# Mutating a Minibinder on the Ribonuclease P Protein, One Variant at a Time

The surface we want to cover is a mixed one. It has a greasy patch built from helix and strand residues, a few acidic side chains around it, and a loop running toward the end of the chain. It belongs to the protein component of ribonuclease P from Adlercreutzia, part of the enzyme that trims precursor tRNAs. The binder is an 86-residue minibinder whose helices 1 and 3 do most of the touching.

Everything here is computed: the structures are predicted, and each verdict on binding comes from scoring those predictions, not from an experiment.

Target sequence: METIKSNAEISKIFKEGKKSSNKYITVIIFPKNLEELSLNADFEHGLNGRVAFIAGRKNGNACWRNRAKRRLRELTKQFNGPWSGYDVLLVAKHSLTEANYSKVSSTIKNTLQELGLVEPGAE

Starting binder sequence: LRQQYNSMMLYLQNLWAGEKNPRIKRAAKRFEKEFERQYKEYKKEYEKEKAKASSKKEEKRLELKTIRKLYKFALRIIKRYRKLQQ

Predicted starting complex, target first:
């Protein structure tokens, strides 16, 4: 699973990304920079999706933060992330770890659909 | 394929989100419609060729080929947009 590597890139996505939120997470998407891509052999790699899992200290202690990130990683795998063409931030809210996985999963699917990361009716 | 199109369209929309000149804003909206129409045409071509593909590897090659065509079209749109700003 490829991750977003720099704090500068994460900060830019927070500022400029397209956001959708629910009671469990905020999802922020940012498109790959088309003007920086090349049509050479690296083109396919340049399109690869990346993710960052954000669990802030204001929402819980280290134990909570680790649980939140694990759940975000599992949700990302379930919905076929990282998502090609995008850098995506998944920002946990405290409630993410408090509800059962099935409830969280169904709610997050809707948020991902609003952003175009999951097709309606996809199996 | 659709996910890549969505990303490219979002990039274009972000590119002119701060544009204040009404004439240029209208042209940018037309560019979005041109890109959508071209995507639909390339998608139809891809689906026809995908139906004949003999392997998952060939399907991926066809998808990447289509994405390259979309990308080239998006670059032409960006070039036209930047000329309007001059």
């Amino acid at each position: 699973m490829e991750t977003i590597k720099s704090n500068a890139e994460i900060s830019k996505i927070f500022k400029e990304g397209k956001k959708s939120s629910n009671k469990y997470i905020t999802v922020i998407i940012f498109p790959k920079n088309l003007e920086e891509l090349s049509l050479n052999a690296d083109f396919e790699h340049g399109l690869n999706g990346r993710v960052a899992f954000i669990a802030g200290r204001k929402n819980g202690n280290a134990c909570w933060r680790n649980r939140a990130k694990r759940r975000l990683r599992e949700l990302t795998k379930q919905f076929n992330g990282p998502w090609s063409g995008y850098d995506v931030l998944l920002v946990a809210k405290h409630s993410l770890t408090e509800a059962n996985y099935s409830k969280v999963s169904s709610t997050i699917k809707n948020t991902l659909q609003e952003l175009g990361l999951v097709e309606p009716g996809a199996e | 394929l659709r996910q890549q199109y969505n990303s490219m369209m979002l990039y274009l929309q972000n590119l002119w989100a701060g544009e204040k000149n009404p004439r240029i804003k209208r042209a940018a909206k037309r560019f979005e419609k041109e890109f959508e129409r071209q995507y639909k045409e390339y998608k139809k071509e891809y689906e026809k060729e995908k139906a004949k593909a003999s392997s998952k590897k060939e399907e991926k090659r066809l998808e990447l080929k289509t994405i390259r065509k979309l990308y080239k079209f998006a670059l032409r749109i960006i070039k036209r947009y930047r000329k309007l700003q001059q």

On the target, L34, L37, L39 and F43 form the greasy patch, with I29 and P31 beside it. E35, E44 and E119 supply negative charge, and W83 to Y86 and G116 to P120 line the far side. In the starting binder, helix 1 lays R2, Q3, Q4, S7, M8, L10 and Y11 along the strands and loops. Helix 3 brings K60, L64, I67, R68, Y71, K72, I78 and R82 to the patch and its acidic rim.

Each variant below is made from the current lead, which changes only when a variant is predicted to beat it. Read each heading and guess before going on.

## S7->T/L10->A/Y11->P

Introduced into the starting design, our first current lead, S7->T/L10->A/Y11->P is predicted to produce a large loss in binding to the target. The lead stays. Before the change, S7 hydrogen-bonds to the backbone of the target's G85, L10 sits against I29 and P31, and Y11 covers P31, N33, L34 and E35. Afterwards the model cannot place the binder reliably, so there are no new contacts to read. Proline fits poorly inside a helix, which may contribute, but three mutations arrive together and none can be singled out.

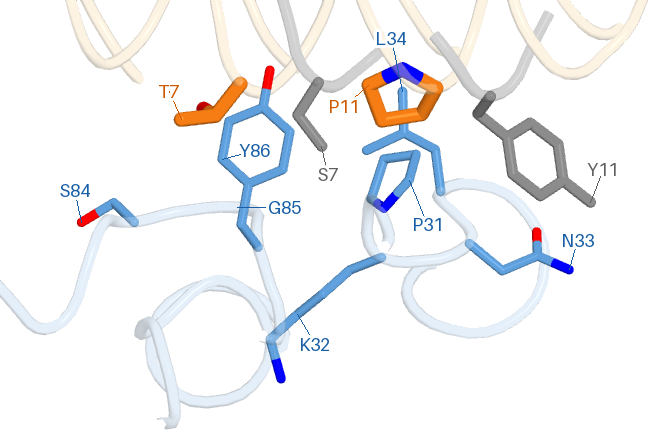
Close-up of Y11->P and S7->T, old side chains gray and new ones orange, with target residues P31, K32, N33, L34, S84, G85 and Y86 in blue. Dashes in these pictures mark polar contacts in a single prediction; only those that persist from model to model count as bonds in the text.

## S7->M/K60->I/A74->M

It is S7->M/K60->I/A74->M whose consequences for binding are reported here: predicted binding worsens greatly, and the lead is kept. In the lead, S7 is a small polar residue against the target's G85 and Y86, K60 pairs its charge with E44, and A74 makes only slight contact with L34. The variant has no trustworthy docked position, so the contacts cannot say what fails. Losing the lysine's charge opposite E44 may hurt, as may the added bulk at 7 and 74, but the trial does not separate them.

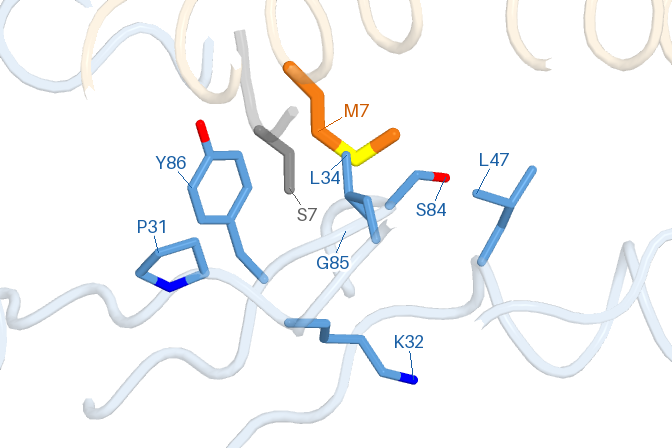
Close-up of S7->M with target residues P31, K32, L34, L47, S84, G85 and Y86.

## Y71->N

Swap in Y71->N and the binder ends up, by prediction, a far weaker binder; the lead stands. Y71 is in the middle of helix 3, over the target's greasy patch. Its ring covers L34, L37, L39 and F43, and its side chain hydrogen-bonds to the backbone of L34 and L37. With asparagine, the predicted complex is no longer dependable. This is a single mutation, so the loss belongs to position 71. The likely reason is that a short polar side chain cannot replace a large aromatic one on a greasy surface.

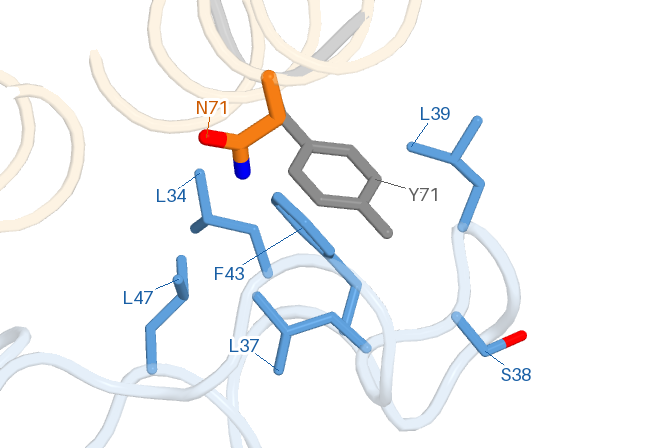
Close-up of Y71->N, the variant laid onto the earlier design's pose, with target residues L34, L37, S38, L39, F43 and L47.

## Q3->T

The Q3->T variant is predicted to keep roughly the affinity of the current lead, so it is not carried forward. Q3, near the start of helix 1, rests against the target's W83 and Y86 and hydrogen-bonds to the backbone of S84. The shorter T3 has only glancing contact with S84, Y86, G116 and L117. Much contact disappears at little predicted cost, which suggests that Q3 contributes little here.

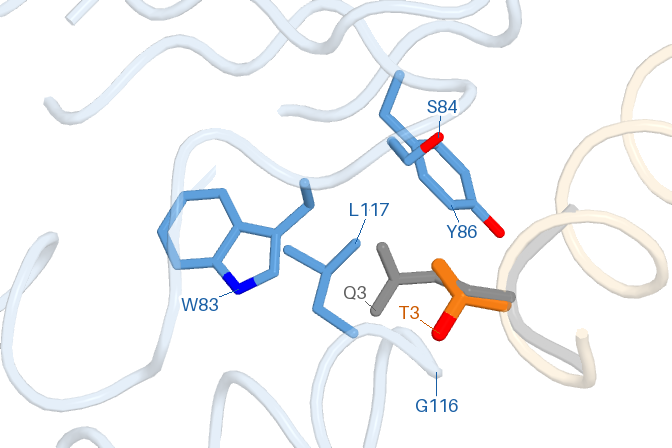
Close-up of Q3->T with target residues W83, S84, Y86, G116 and L117.

## R2->H

If the binder undergoes R2->H, its complex with the target is expected to form about as readily, and the lead is unchanged. R2, at the tip of helix 1, forms a salt bridge with the target's E119. H2 only brushes that residue. The charge pair looks attractive on paper, yet giving it up costs little in the prediction, perhaps because a salt bridge at an exposed edge competes with water.

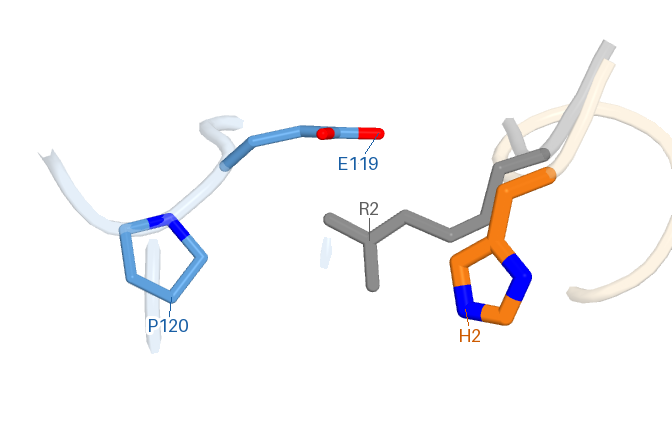
Close-up of R2->H with target residues E119 and P120.

## S7->Y/K60->Y/R68->Y

Introduced into the current lead, S7->Y/K60->Y/R68->Y is predicted to produce a loss in binding to the target, and the lead stays. The new contacts look generous. Y7 reaches P31, K32 and L34 as well as G85 and Y86, and its side chain hydrogen-bonds to the backbone of K32. Y60 exchanges a salt bridge with E44 for a hydrogen bond, and Y68 covers L39 and F43. Elsewhere, Q3 loses Y86, Q4 loses L47, and Y71 loses its hydrogen bond to the backbone of L34. Bulk at position 7 may disturb its neighbors, though the three tyrosines cannot be told apart.

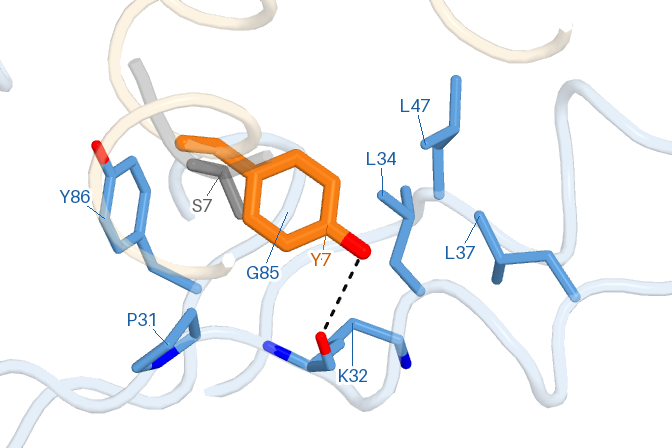
Close-up of S7->Y with target residues P31, K32, L34, L37, L47, G85 and Y86.

## R2->L/Q4->E/S7->G

It is R2->L/Q4->E/S7->G whose consequences for binding are reported here: predicted binding roughly holds, with no change of lead. L2 still touches the target's E119 but without a salt bridge. E4 keeps the hydrogen bond to S84 and gives up L47. G7 has no side chain to reach G85, though its backbone still hydrogen-bonds to Y86. The set as a whole is tolerated, which suggests that the lost side-chain contacts matter little, unless gains and losses cancel.

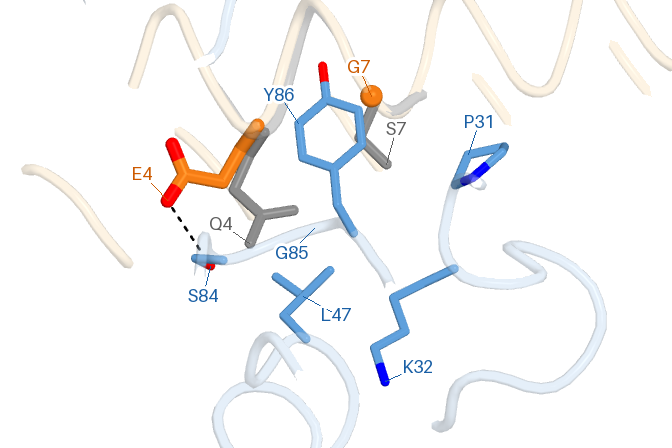
Close-up of S7->G and Q4->E with target residues P31, K32, L47, S84, G85 and Y86.

## L64->M

Swap in L64->M and the binder ends up, by prediction, a stronger binder; this variant becomes the current lead. L64, on helix 3, lies against the target's F43 and E44. M64 keeps both and adds L47, while nearby R68 now reaches L39. Methionine is long and flexible as well as greasy, so it can probably follow this uneven surface more closely than leucine.

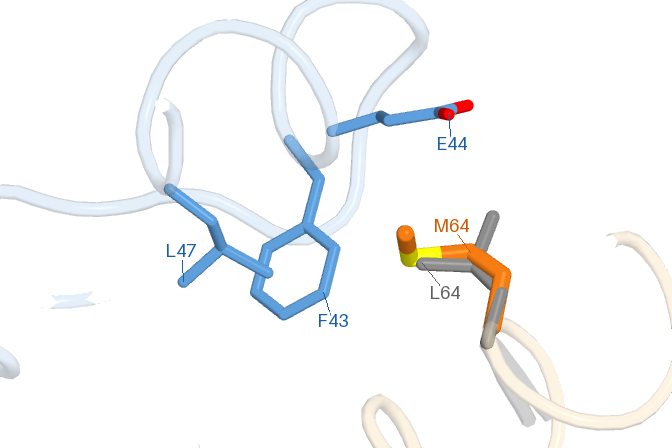
Close-up of L64->M with target residues F43, E44 and L47.

## Y11->P

The Y11->P variant is predicted to lose a great deal of affinity for the target, and the M64 lead remains. Y11 covers P31, N33, L34 and E35 and hydrogen-bonds to N33 and E35. With proline, the model again finds no reliable placement. This mutation also appeared in the first variant; here it stands alone, and it is enough to produce a large predicted loss. Proline probably disturbs helix 1 while also removing the aromatic ring.

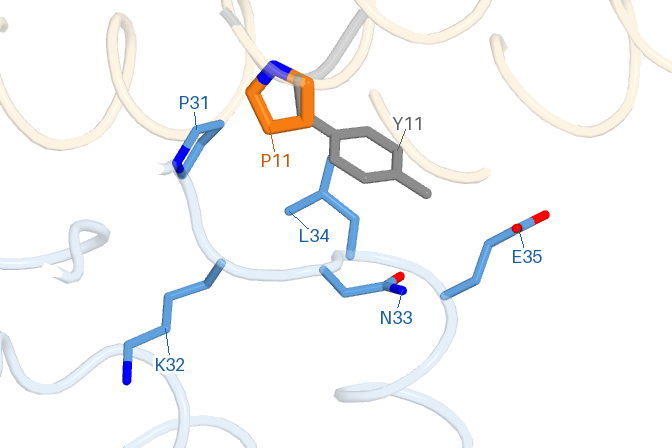
Close-up of Y11->P with target residues P31, K32, N33, L34 and E35.

## Y71->K

If the binder undergoes Y71->K, its complex with the target is expected to form less readily, so the lead holds its place. K71 keeps only F43 out of the tyrosine's four greasy neighbors and makes neither backbone hydrogen bond. R68 and K72 both let go of L39, and I78 lets go of L34; L75 picks up E35. A charged side chain is likely a poor match for this greasy patch, although the predicted loss is smaller than with asparagine.

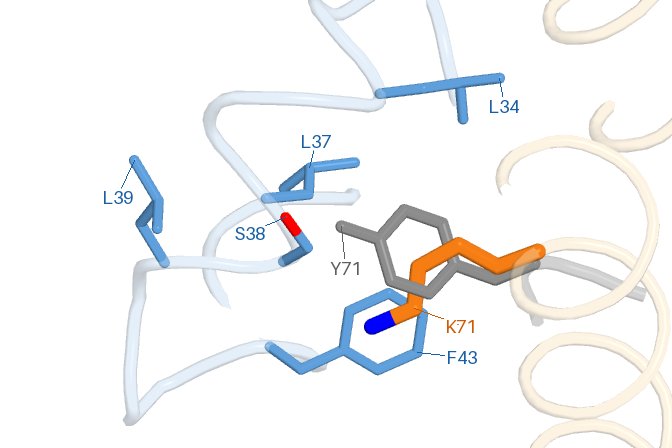
Close-up of Y71->K with target residues L34, L37, S38, L39 and F43.

## Y71->F

Introduced into the current lead, Y71->F is predicted to produce a gain in binding to the target, and it is carried forward. F71 gives up the tyrosine's hydrogen bonds to the backbone of L34 and L37, but it still covers L34, L37 and F43 and now S38. Around it, R68 forms a salt bridge with E44, and L75 meets L34 and S38. Some contacts go: Q4 and M64 leave L47, and Y11 leaves E35. Phenylalanine keeps the ring without a polar group to satisfy, which plausibly suits the patch better.

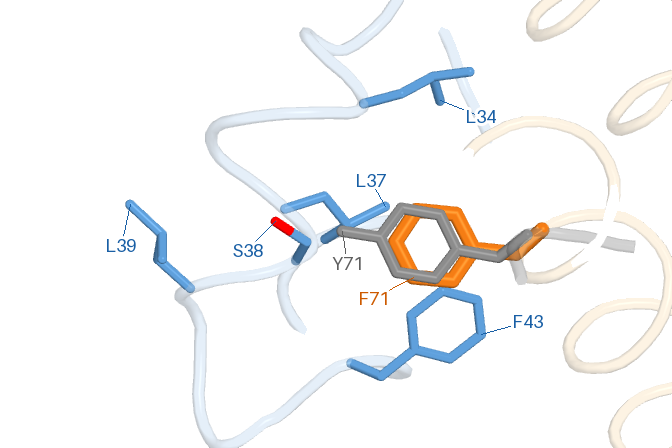
Close-up of Y71->F with target residues L34, L37, S38, L39 and F43.

## Q3->L/L10->F/R68->V

It is Q3->L/L10->F/R68->V whose consequences for binding are reported here: predicted binding stays about level, and the lead is kept. L3 covers W83, S84, Y86 and L117. F10 spreads over K18, I29, F30, P31 and Y86. V68 keeps F43 but loses the salt bridge with E44, and S7 loses its side-chain hydrogen bond to the backbone of G85. The added greasy contact may be offset by the lost polar ones, but the set does not show how each mutation fares alone.

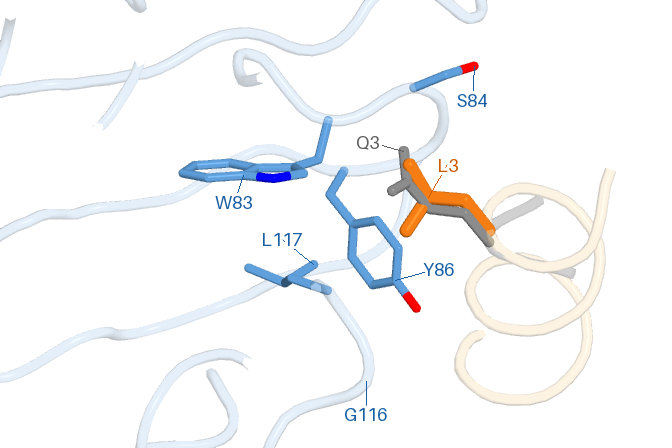
Close-up of Q3->L with target residues W83, S84, Y86, G116 and L117.

## R2->T/N6->I/F71->Q

Swap in R2->T/N6->I/F71->Q and the binder ends up, by prediction, a far weaker binder; the lead stays. T2 has no steady contact, and I6 only grazes Y86; neither position did much before. Q71 hydrogen-bonds to S38 and to the backbone of L34, but of the greasy residues it covers only F43. R68 loses its salt bridge with E44, which K60 takes up, and L75 leaves L34 and S38. The loss of the ring at 71 is a reasonable suspect, given the earlier variants there, but the trial does not isolate it.

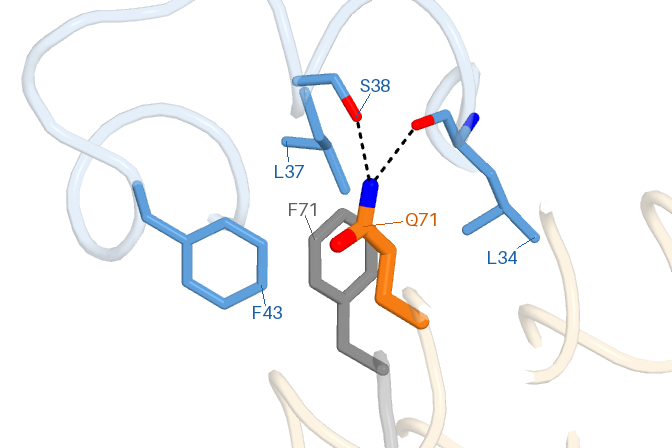
Close-up of F71->Q with target residues L34, L37, S38 and F43.

## R2->Y/Q4->E/S7->A

The R2->Y/Q4->E/S7->A variant is predicted to gain affinity for the target, and it becomes the current lead. R2 had been only grazing E119; Y2 now covers G116, V118, E119 and P120. E4 keeps its hydrogen bond to S84 and lies against it. A7 gives up the side-chain hydrogen bond to G85 but stays against G85 and Y86. N6 gains a hydrogen bond to the backbone of G116, and K43 a salt bridge with E119. The broad ring at position 2 is a likely contributor, though the gain belongs to the set.

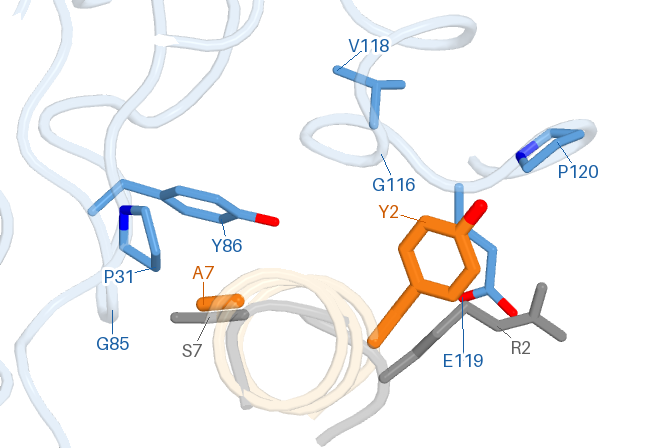
Close-up of S7->A and R2->Y with target residues P31, G85, Y86, G116, V118, E119 and P120.

## Q3->E/E4->D/Y11->W

If the binder undergoes Q3->E/E4->D/Y11->W, its complex with the target is expected to form about as readily, and the lead is unchanged. E3 moves from W83 to S84, and D4 keeps the hydrogen bond to S84. W11 still covers P31, N33, L34 and E35 but loses the hydrogen bonds to N33 and E35. It may be that a large aromatic surface at 11 makes up for those bonds, within a set that is neutral overall.

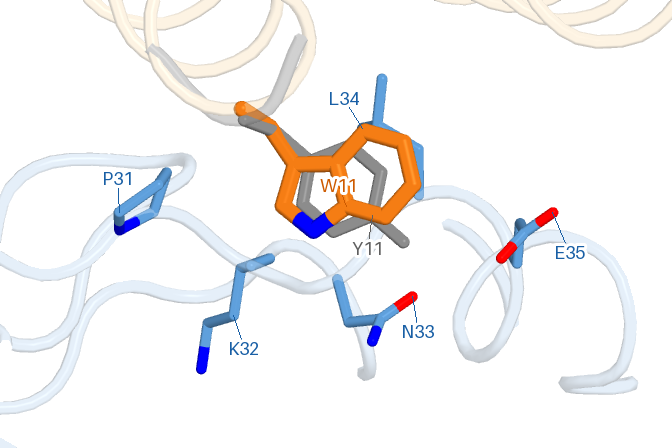
Close-up of Y11->W with target residues P31, K32, N33, L34 and E35.

## K43->N

Introduced into the current lead, K43->N is predicted to produce little or no net change in binding to the target, so the lead stays. K43, on helix 2, forms a salt bridge with E119, while N43 has no lasting contact. As with R2 earlier, a lone charge pair to E119 seems to be worth little in the prediction.

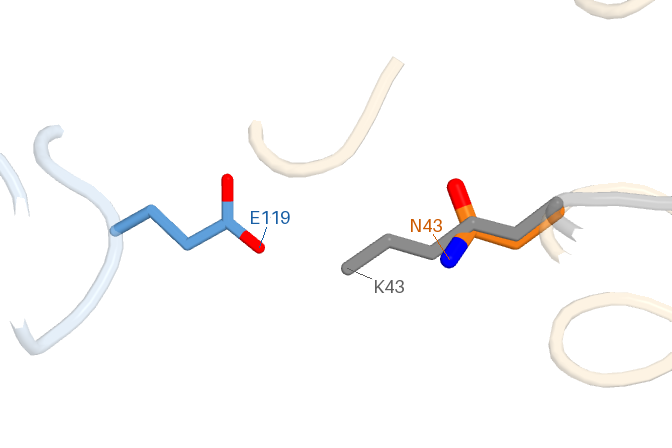
Close-up of K43->N with target residue E119.

## Y2->F/L10->A/F71->Y

It is Y2->F/L10->A/F71->Y whose consequences for binding are reported here: predicted binding worsens, and the lead is kept. F2 touches only E119, and A10 keeps P31 but loses K18 and I29. Y71 regains its hydrogen bonds to the backbone of L34 and L37, yet R68 loses its salt bridge with E44 and L75 leaves S38. Less greasy surface at position 10 may contribute, as may the return of tyrosine at 71; the set leaves this open.

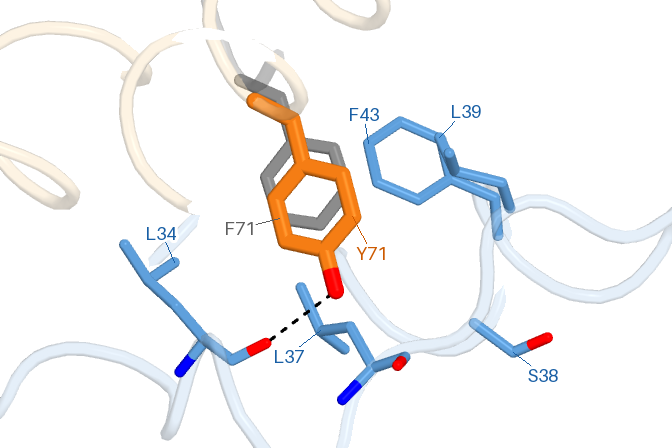
Close-up of F71->Y with target residues L34, L37, S38, L39 and F43.

## Y2->F

Swap in Y2->F and the binder ends up, by prediction, binding about as well as the current lead, which therefore stays. F2 keeps G116, V118 and E119 and loses only P120. The ring seems to matter more than the hydroxyl. Since this mutation alone is close to neutral, the previous loss more likely comes from L10->A, F71->Y or the combination.

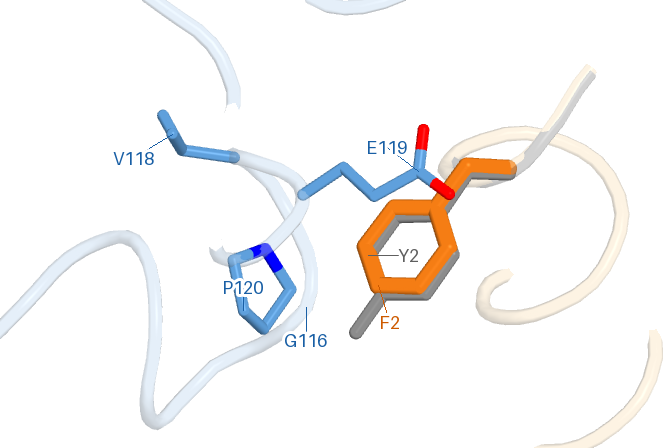
Close-up of Y2->F with target residues G116, V118, E119 and P120.

## The final design

The best design is the lead set by R2->Y/Q4->E/S7->A, which also carries L64->M and Y71->F. It is predicted to bind far better than the starting design, with a confidently modelled interface.

Final binder sequence: LYQEYNAMMLYLQNLWAGEKNPRIKRAAKRFEKEFERQYKEYKKEYEKEKAKASSKKEEKRLEMKTIRKLFKFALRIIKRYRKLQQ

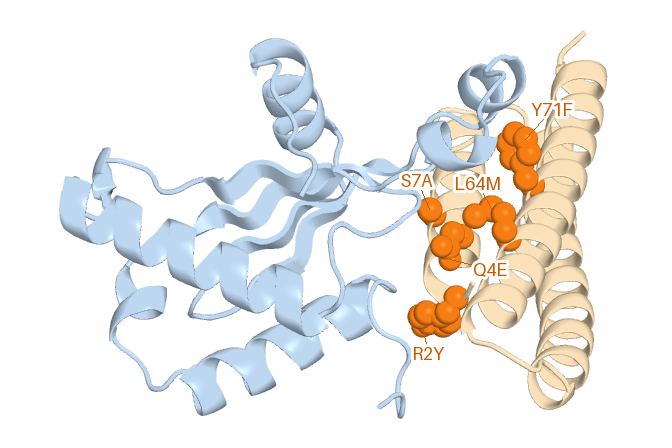
The whole final complex, target pale blue and binder pale orange, with the side chains that differ from the start shown as orange spheres.

## What this target wants from a binder

The predictions favor a greasy, aromatic center on helix 3. Position 71 faces L34, L37, S38 and F43 and wants a ring: phenylalanine is favored over tyrosine, lysine is worse, and asparagine is far worse. Glutamine appears only in a set that fares badly. Position 64 favors methionine over leucine against F43 and E44.

On helix 1, position 11 wants a large aromatic residue over P31 and L34. Tyrosine serves, tryptophan is tolerated within a neutral set, and proline should be avoided. Position 10 probably wants a greasy side chain against I29 and P31; leucine and phenylalanine both appear in designs that hold up, while alanine appears only in losing sets. Position 2 seems to suit an aromatic ring near G116 to P120, and phenylalanine does about as well as tyrosine. Position 7, against G85 and Y86, looks safest when small: glycine and alanine sit in sets that hold or gain, methionine and tyrosine in sets that lose.

Position 3 is forgiving, and position 4 accepts an acid beside S84. Salt bridges to E119 look dispensable, whether from position 2 or 43. Those to E44 and E35 are less clear, because no variant tests them alone. The predictions favor securing the greasy center and intact helices first, and treating charge pairs at the rim as extras.